Designing a minibinder against a Tremella mesenterica acetyltransferase domain

The binder covers a patch of short strands and neighbouring loops on the maltose/galactoside acetyltransferase domain-containing protein of Tremella mesenterica. This surface mixes glycines and prolines with nonpolar, polar and charged side chains. All structures and outcomes here are computed rather than measured, so real binding may differ.

Target sequence, possibly one domain of the protein: MSLPPLAPPLQESESSTELNLMITSQPYDPTDPYLLRLRHRGIDLVDRFNKILNTNDRMKMCQDIWIMGDDVRVMPGFIFEYGFNISFGESIYVGPRCTFIDVGKITIGSRTQIGANVQLYTPTHPLSPEERTPGYYFPLNDKENKESFRPEGSKPIVIGPDCWIGGGAIILPGVTIGAGCTVGAGAIVTKDVEPRCVVVGSPAKVIKRIKDDGSVVIVSKAGT

Starting binder, 63 residues: MSALEELSEDFQKLARKAKERGDWNNAAQFAQHVVSNEATPEETREEFKELYEEALKKYLEQQ

The two are predicted to dock like this:
């Protein structure tokens, strides 16, 4: 299995096995040496990225962090985990203080505009505390071989082309937002959104649809 | 059309534009994105596998 495009090459004794499990939404071991090195690299990149005041210089630094087309601008205060799991199309704006936790893959389609303080969360963890901290909670897991334990997971986020993501929105793991959507400021998007919809609230619900001719229709429960 | 189908078409255009300009790194990376997208039609997937191989070869020759 090949490495993601901008992932640093393996060093001797490292393996890409856990990285590949992580980005394909399978349980993985977060203590893997390659993953540890990649997270430390991510911390360093985030620190350096956010100290570059000139936008053109900041985006030039990103050429080796994530794939992107022309005219991508990401404002300062930006937080990511690995960087190389993020893919941008072209003509994209990401407002200040956004957080893209790219343990799973994050893809942003062309011409999408993202407001300030938007959070994209791909990591997943077991809901039960027994599964998260098995060394503390004994016999519930009934495991004798801790080397096979993989407590972490991820689900990808996809935001299609031509979207407007309002400031303060939160997108949960595994959500796909179709092309031409508007997500209201502060919305918490917990489920996929069909193309050309306007969603608001927490949990986000469709309140309008945009027809192919560009006209806007308010969603009616009676007529569907 | 699904979000994944629209994303595949979006990145297909980006890969072709990058190739046309001789931007072999982006051409290879956008093509790989198309190939790995489950919604990409099989004939298109084969086309972009070839584009990926070509672009990667040219990129490495420039290193």

The binder's first helix runs past target Val158, Thr107, Ser110 and Glu90, while its second rests against target Ile67 to Gly69. Each round makes replacements in the current lead, the best design so far.

1. What does L7E do in the first helix? It is predicted to impair binding severely. Binder Leu7 rests against target Thr107, whereas the glutamate variant cannot be placed reliably on the target. Burying a charge here is probably costly.

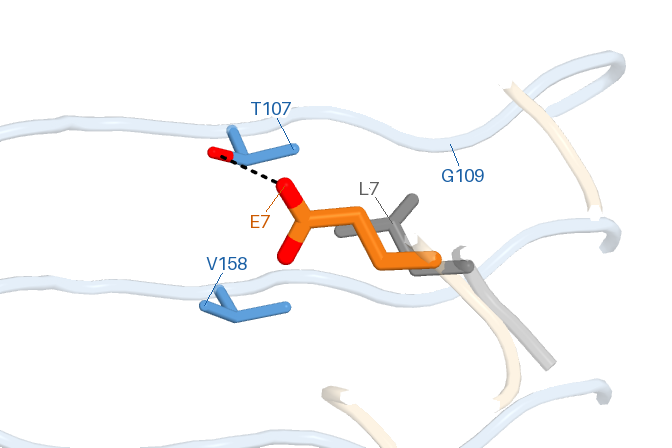
L7E, with the old side chain in gray, the new one in orange, and target Thr107, Gly109 and Val158 in blue. The close-ups each come from a single predicted structure, whose polar contacts are dashed; only those that persist from model to model count as bonds in the text.

2. How do K17R and R21Y fare together? Predicted binding is far weaker. Binder Lys17 and Arg21 form salt bridges with target Glu90 and Asp70 respectively, and the variant has no dependable pose. Tyrosine cannot preserve a salt bridge, a plausible cause, although neither replacement is tested alone.

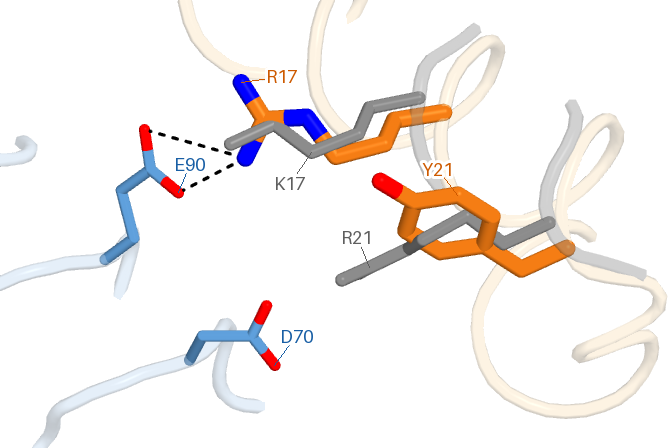
K17R and R21Y beside target Asp70 and Glu90.

3. What about L14A with Q29K, one in each helix? This is a poorer predicted binder. Binder Leu14 covers target Gly89 and Glu90, and binder Gln29 touches target Ile67. Alanine may leave a gap, but the variant's placement is too uncertain to tell.

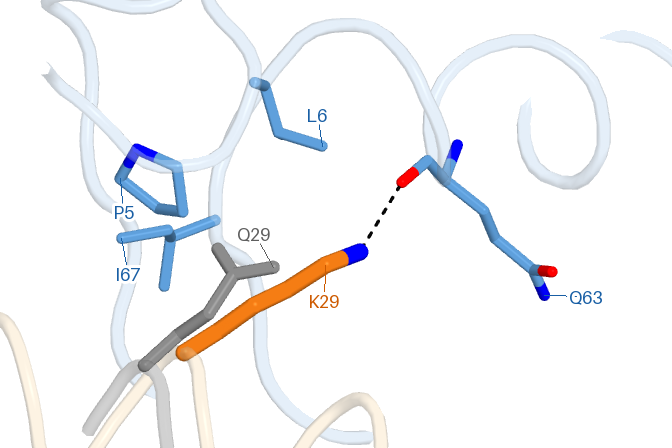
Q29K near target Pro5, Leu6 and Ile67.

4. What follows from D10Q and F11V? The design scores far below the current lead. Binder Asp10 hydrogen bonds to the backbone and side chain of target Ser110, while binder Phe11 lies on target Gly89. No convincing complex emerges, perhaps because glutamine alters the bonding geometry and valine fills less space.

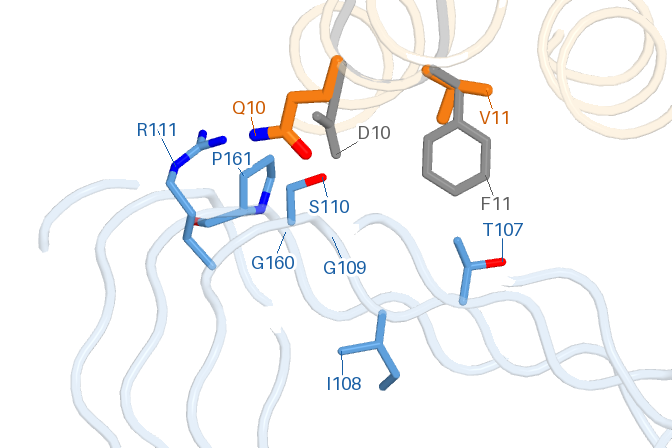
D10Q and F11V, laid onto the earlier design's pose, near target Thr107, Ser110 and Pro161.

5. How does the binder respond to A3V and Q29R? It is predicted to bind more tightly and becomes the current lead. Where binder Ala3 only grazes the surface, Val3 nestles against target Val158, Thr176 and Gly178. Binder Arg29 keeps the contact with target Ile67 and adds Leu6, and binder Leu7 now meets target Pro161. Broader packing probably helps, though the credit cannot be divided.

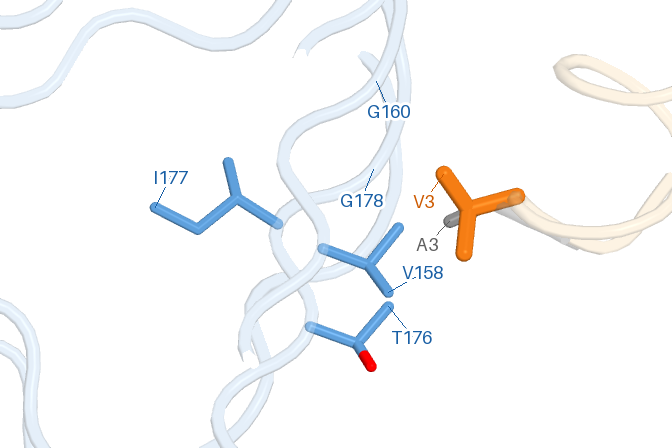
A3V beside target Val158, Thr176 and Gly178.

6. What happens with L4R and F11N? The pair is predicted to impair binding greatly. Binder Leu4 merely brushes target Val158, but binder Phe11 covers target Phe88, Gly89 and Thr107. The variant finds no reliable position, and losing the aromatic ring seems the likelier cause.

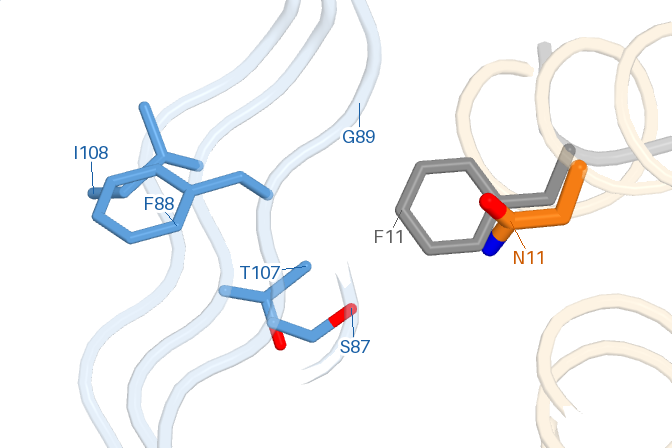
F11N near target Phe88, Gly89 and Thr107.

7. Does the extra carbon of D10E matter? Predicted binding is about the same, so Asp10 stays. Binder Glu10 keeps a hydrogen bond to target Ser110 and gains a salt bridge with target Arg111. The bond to the Ser110 backbone disappears, as does binder Leu7's contact with target Pro161, so gains and losses may cancel.

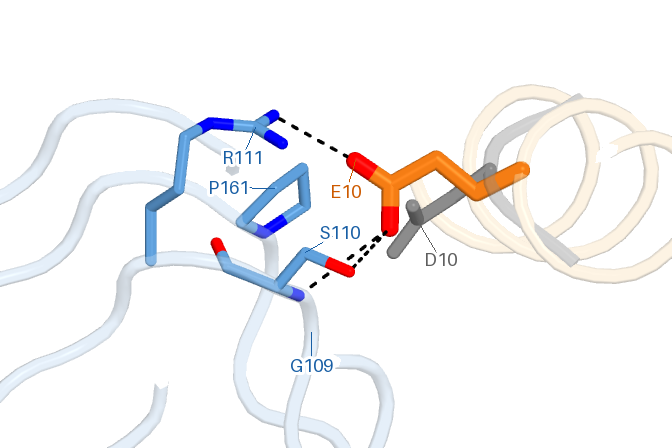
D10E beside target Ser110, Arg111 and Pro161.

8. And a similar lengthening in the second helix, N26Q? It is predicted to improve binding and is carried forward. Binder Asn26 hardly reaches target Met68, whereas Gln26 hydrogen bonds to its backbone, presumably thanks to the longer side chain. Binder Ala28 and Arg29 also gain contact with target Leu3, and Arg29 bonds to the backbone of target Pro4.

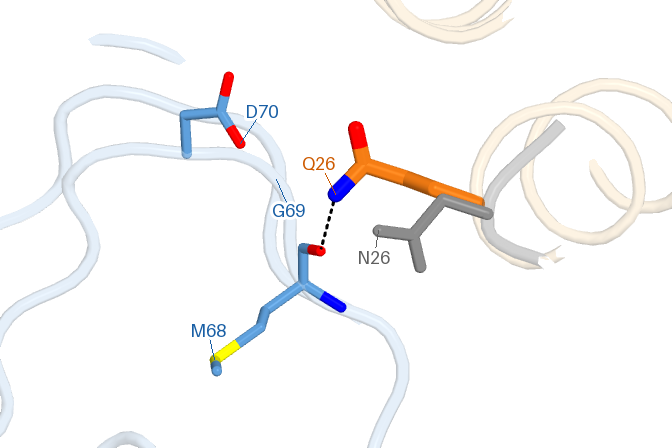
N26Q near target Met68, Gly69 and Asp70.

9. Where do F11D and K17R leave the design? It scores below the current lead. Binder Arg17 preserves the salt bridge with target Glu90, but Asp11 abandons the ring's contacts with target Gly89 and Thr107. Binder Asp10 also trades packing against target Ser110 and Pro161 for a salt bridge with Arg111. The lost packing probably outweighs that gain.

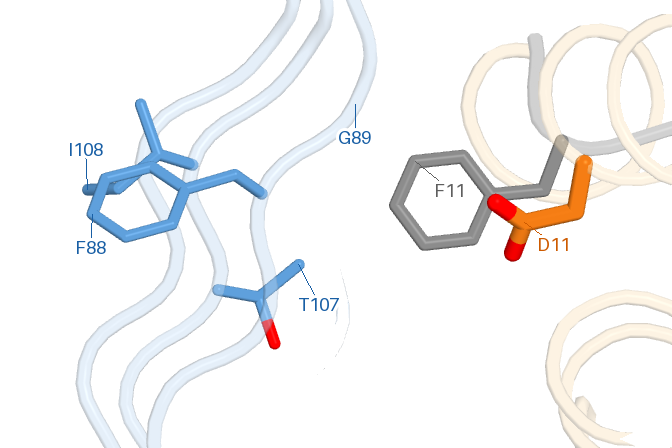
F11D near target Phe88, Gly89 and Thr107.

10. What is the effect of N25D with Q26A? Predicted binding is weaker. Binder position 25 only skims target Leu3 with either residue, while Ala26 cannot make glutamine's hydrogen bond to the backbone of target Met68. That missing bond is the more likely explanation.

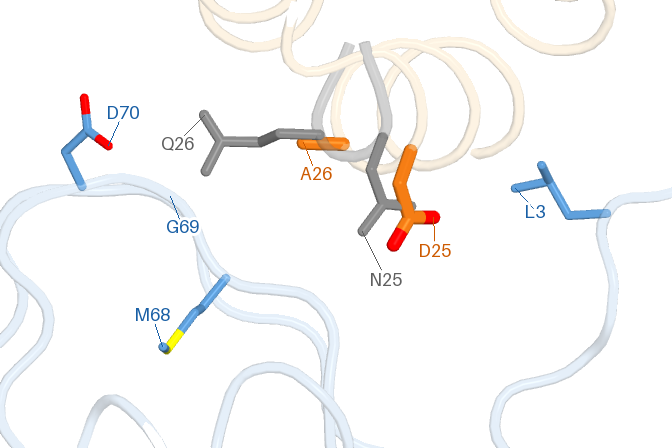
Q26A and N25D with target Leu3, Met68 and Asp70.

11. How does E6M compare? The variant is predicted to bind more weakly. Binder Glu6 lies against target Pro161 and Ala179, and Met6 retains only Ala179, although binder Leu4 gains contact with target Val158. A more hydrophobic side chain does not necessarily pack better.

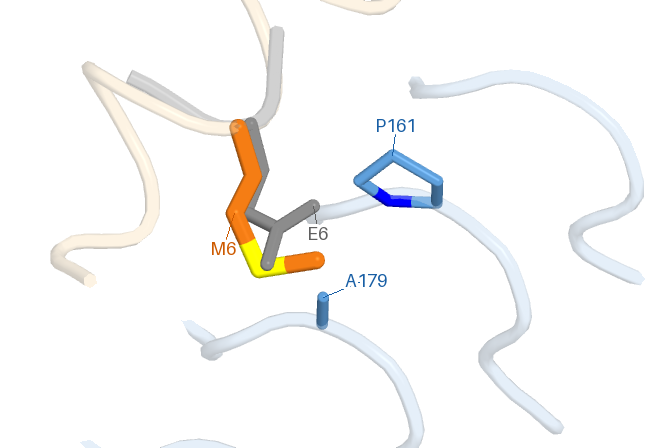
E6M beside target Pro161 and Ala179.

12. What do two tyrosines, K17Y and R29Y, bring? They make a much poorer predicted binder. In the current lead, Lys17 pairs with target Glu90, and Arg29 engages target Leu3, Pro4, Leu6 and Ile67. Neutral, rigid rings may suit neither role, but the variant offers no trustworthy pose to inspect.

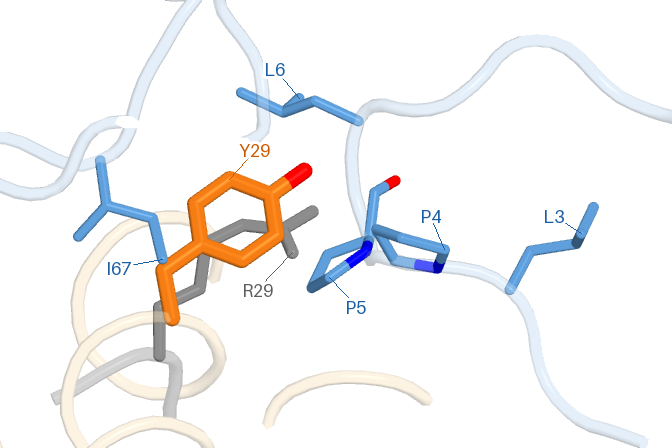
R29Y among target Leu3, Pro4, Leu6 and Ile67.

13. What if D10N is combined with R21M? Predicted binding is much weaker. Asparagine changes the group that accepts hydrogen bonds from target Ser110, and methionine removes the charge that pairs with target Asp70. The variant cannot be positioned with confidence, and either replacement could be responsible.

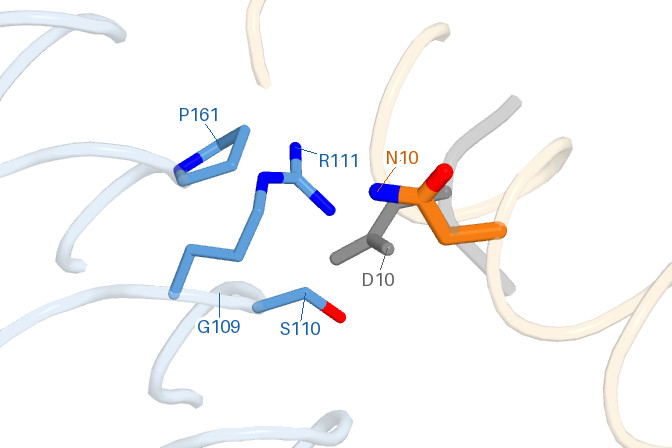
D10N near target Ser110, Arg111 and Pro161.

14. How do L7I and K13R turn out? The design is predicted to bind far more tightly and becomes the current lead. Binder Ile7 stays on target Thr107 and exchanges Pro161 for Val158. Binder Lys13 has no stable partner, but Arg13 forms a salt bridge with target Glu90, despite lying near the positive target Arg111. Binder Gln26 now bonds to target Asp70 instead of Met68, and binder Ala28 and Arg29 leave target Leu3. Isoleucine's shape, the added bridge or both may explain the gain.

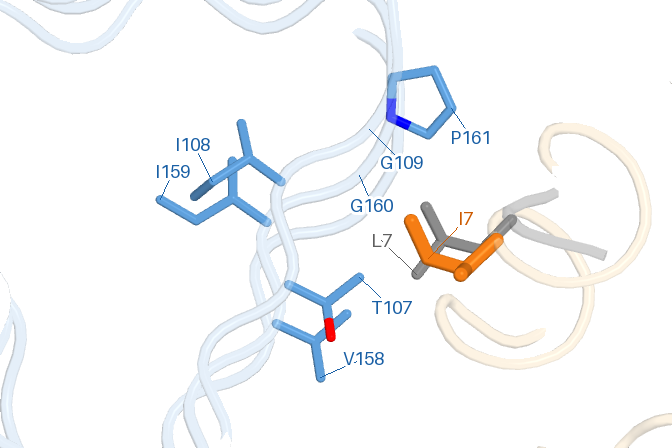
L7I among target Thr107, Val158 and Pro161.

15. What does E6M do alongside D23K? Predicted binding is essentially unchanged, and neither is kept. Binder Met6 touches target Ala179, just as Glu6 now does. In the binder's loop, Lys23 forms a salt bridge with target Asp70 where Asp23 has no lasting contact, and binder Gln26 regains its bond to target Met68. These gains may offset a cost of methionine, but the contacts do not settle it.

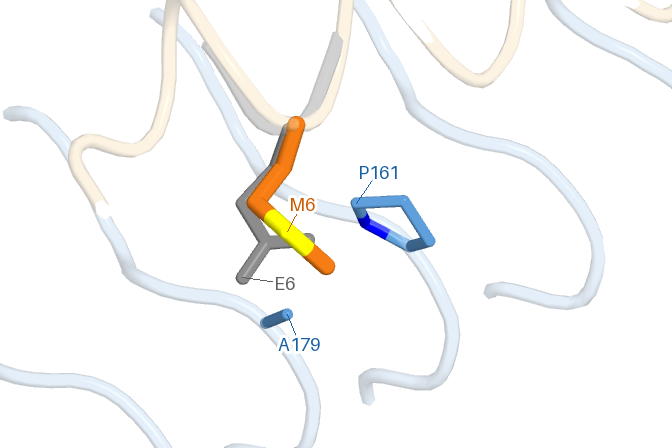
E6M with target Pro161 and Ala179.

16. What about L14A by itself? It scores far below the current lead. Binder Ala14 loses leucine's contacts with target Gly89 and Glu90. Binder Arg13 also loses its bridge to Glu90, and Gln26 its bond to target Asp70, although binder Lys17 gains packing against Glu90. Leucine appears both to cover this loop and to support the polar contacts around it.

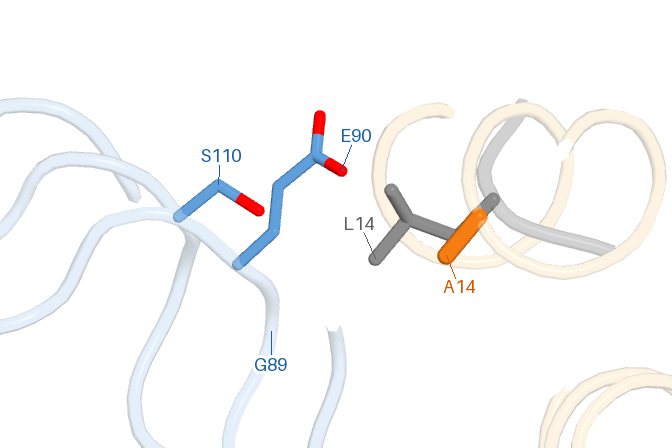
L14A beside target Gly89, Glu90 and Ser110.

17. How does F11M fare with K17R? The result is a poorer predicted binder. Binder Arg17 maintains the bridge to target Glu90, but Met11 only brushes target Phe88, Gly89 and Thr107. New hydrogen bonds from binder Arg29 and Tyr52 to the target backbone at Pro4 and Leu3 apparently do not compensate. A flat ring may fit better here, although a cost from K17R cannot be excluded.

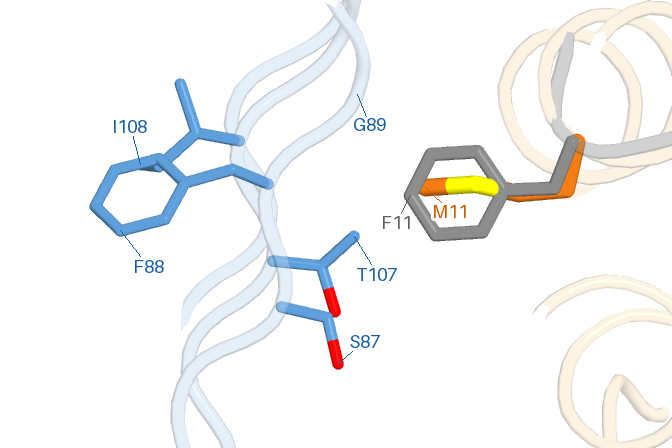
F11M near target Phe88, Gly89 and Thr107.

The best design is the one from round 14, carrying A3V, L7I, K13R, N26Q and Q29R. Its interface is modelled confidently, and its predicted binding is far stronger than that of the starting design.

Final sequence: MSVLEEISEDFQRLARKAKERGDWNQAARFAQHVVSNEATPEETREEFKELYEEALKKYLEQQ

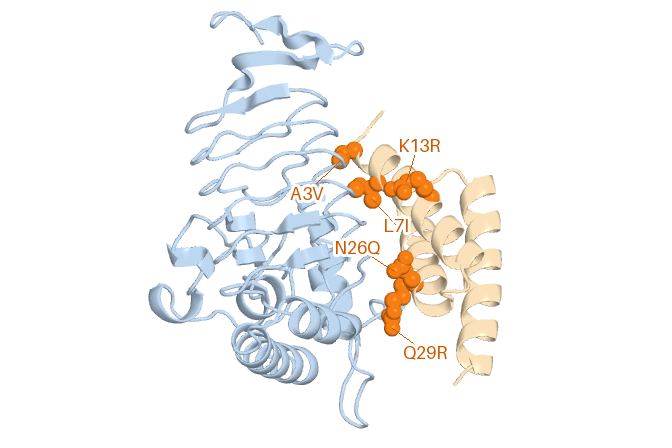
The final complex, with the target in pale blue, the binder in pale orange and the side chains that differ from the start as orange spheres.

The predictions favor a nonpolar stripe along the binder's first helix: branched Val3 and Ile7 against target Val158, aromatic Phe11 over target Phe88, Gly89 and Thr107, and bulky Leu14 over target Gly89 and Glu90. Beside it, they favor an acidic residue at binder position 10 for target Ser110, positive side chains at 13 and 17 for target Glu90, and another at 21 for target Asp70.

On the second helix, the favored design has Gln26 within hydrogen bonding reach of the target loop from Met68 to Asp70, and a long Arg29 against target Leu6 and Ile67. Binder Phe30 also covers target Ile67 to Gly69, but is never varied.

The predictions argue most directly against glutamate at binder position 7 and alanine at 14, and show no benefit from methionine at 6. They also discourage replacing the ring at 11 or removing the charges at 10, 17, 21 and 29, though that evidence comes from paired replacements.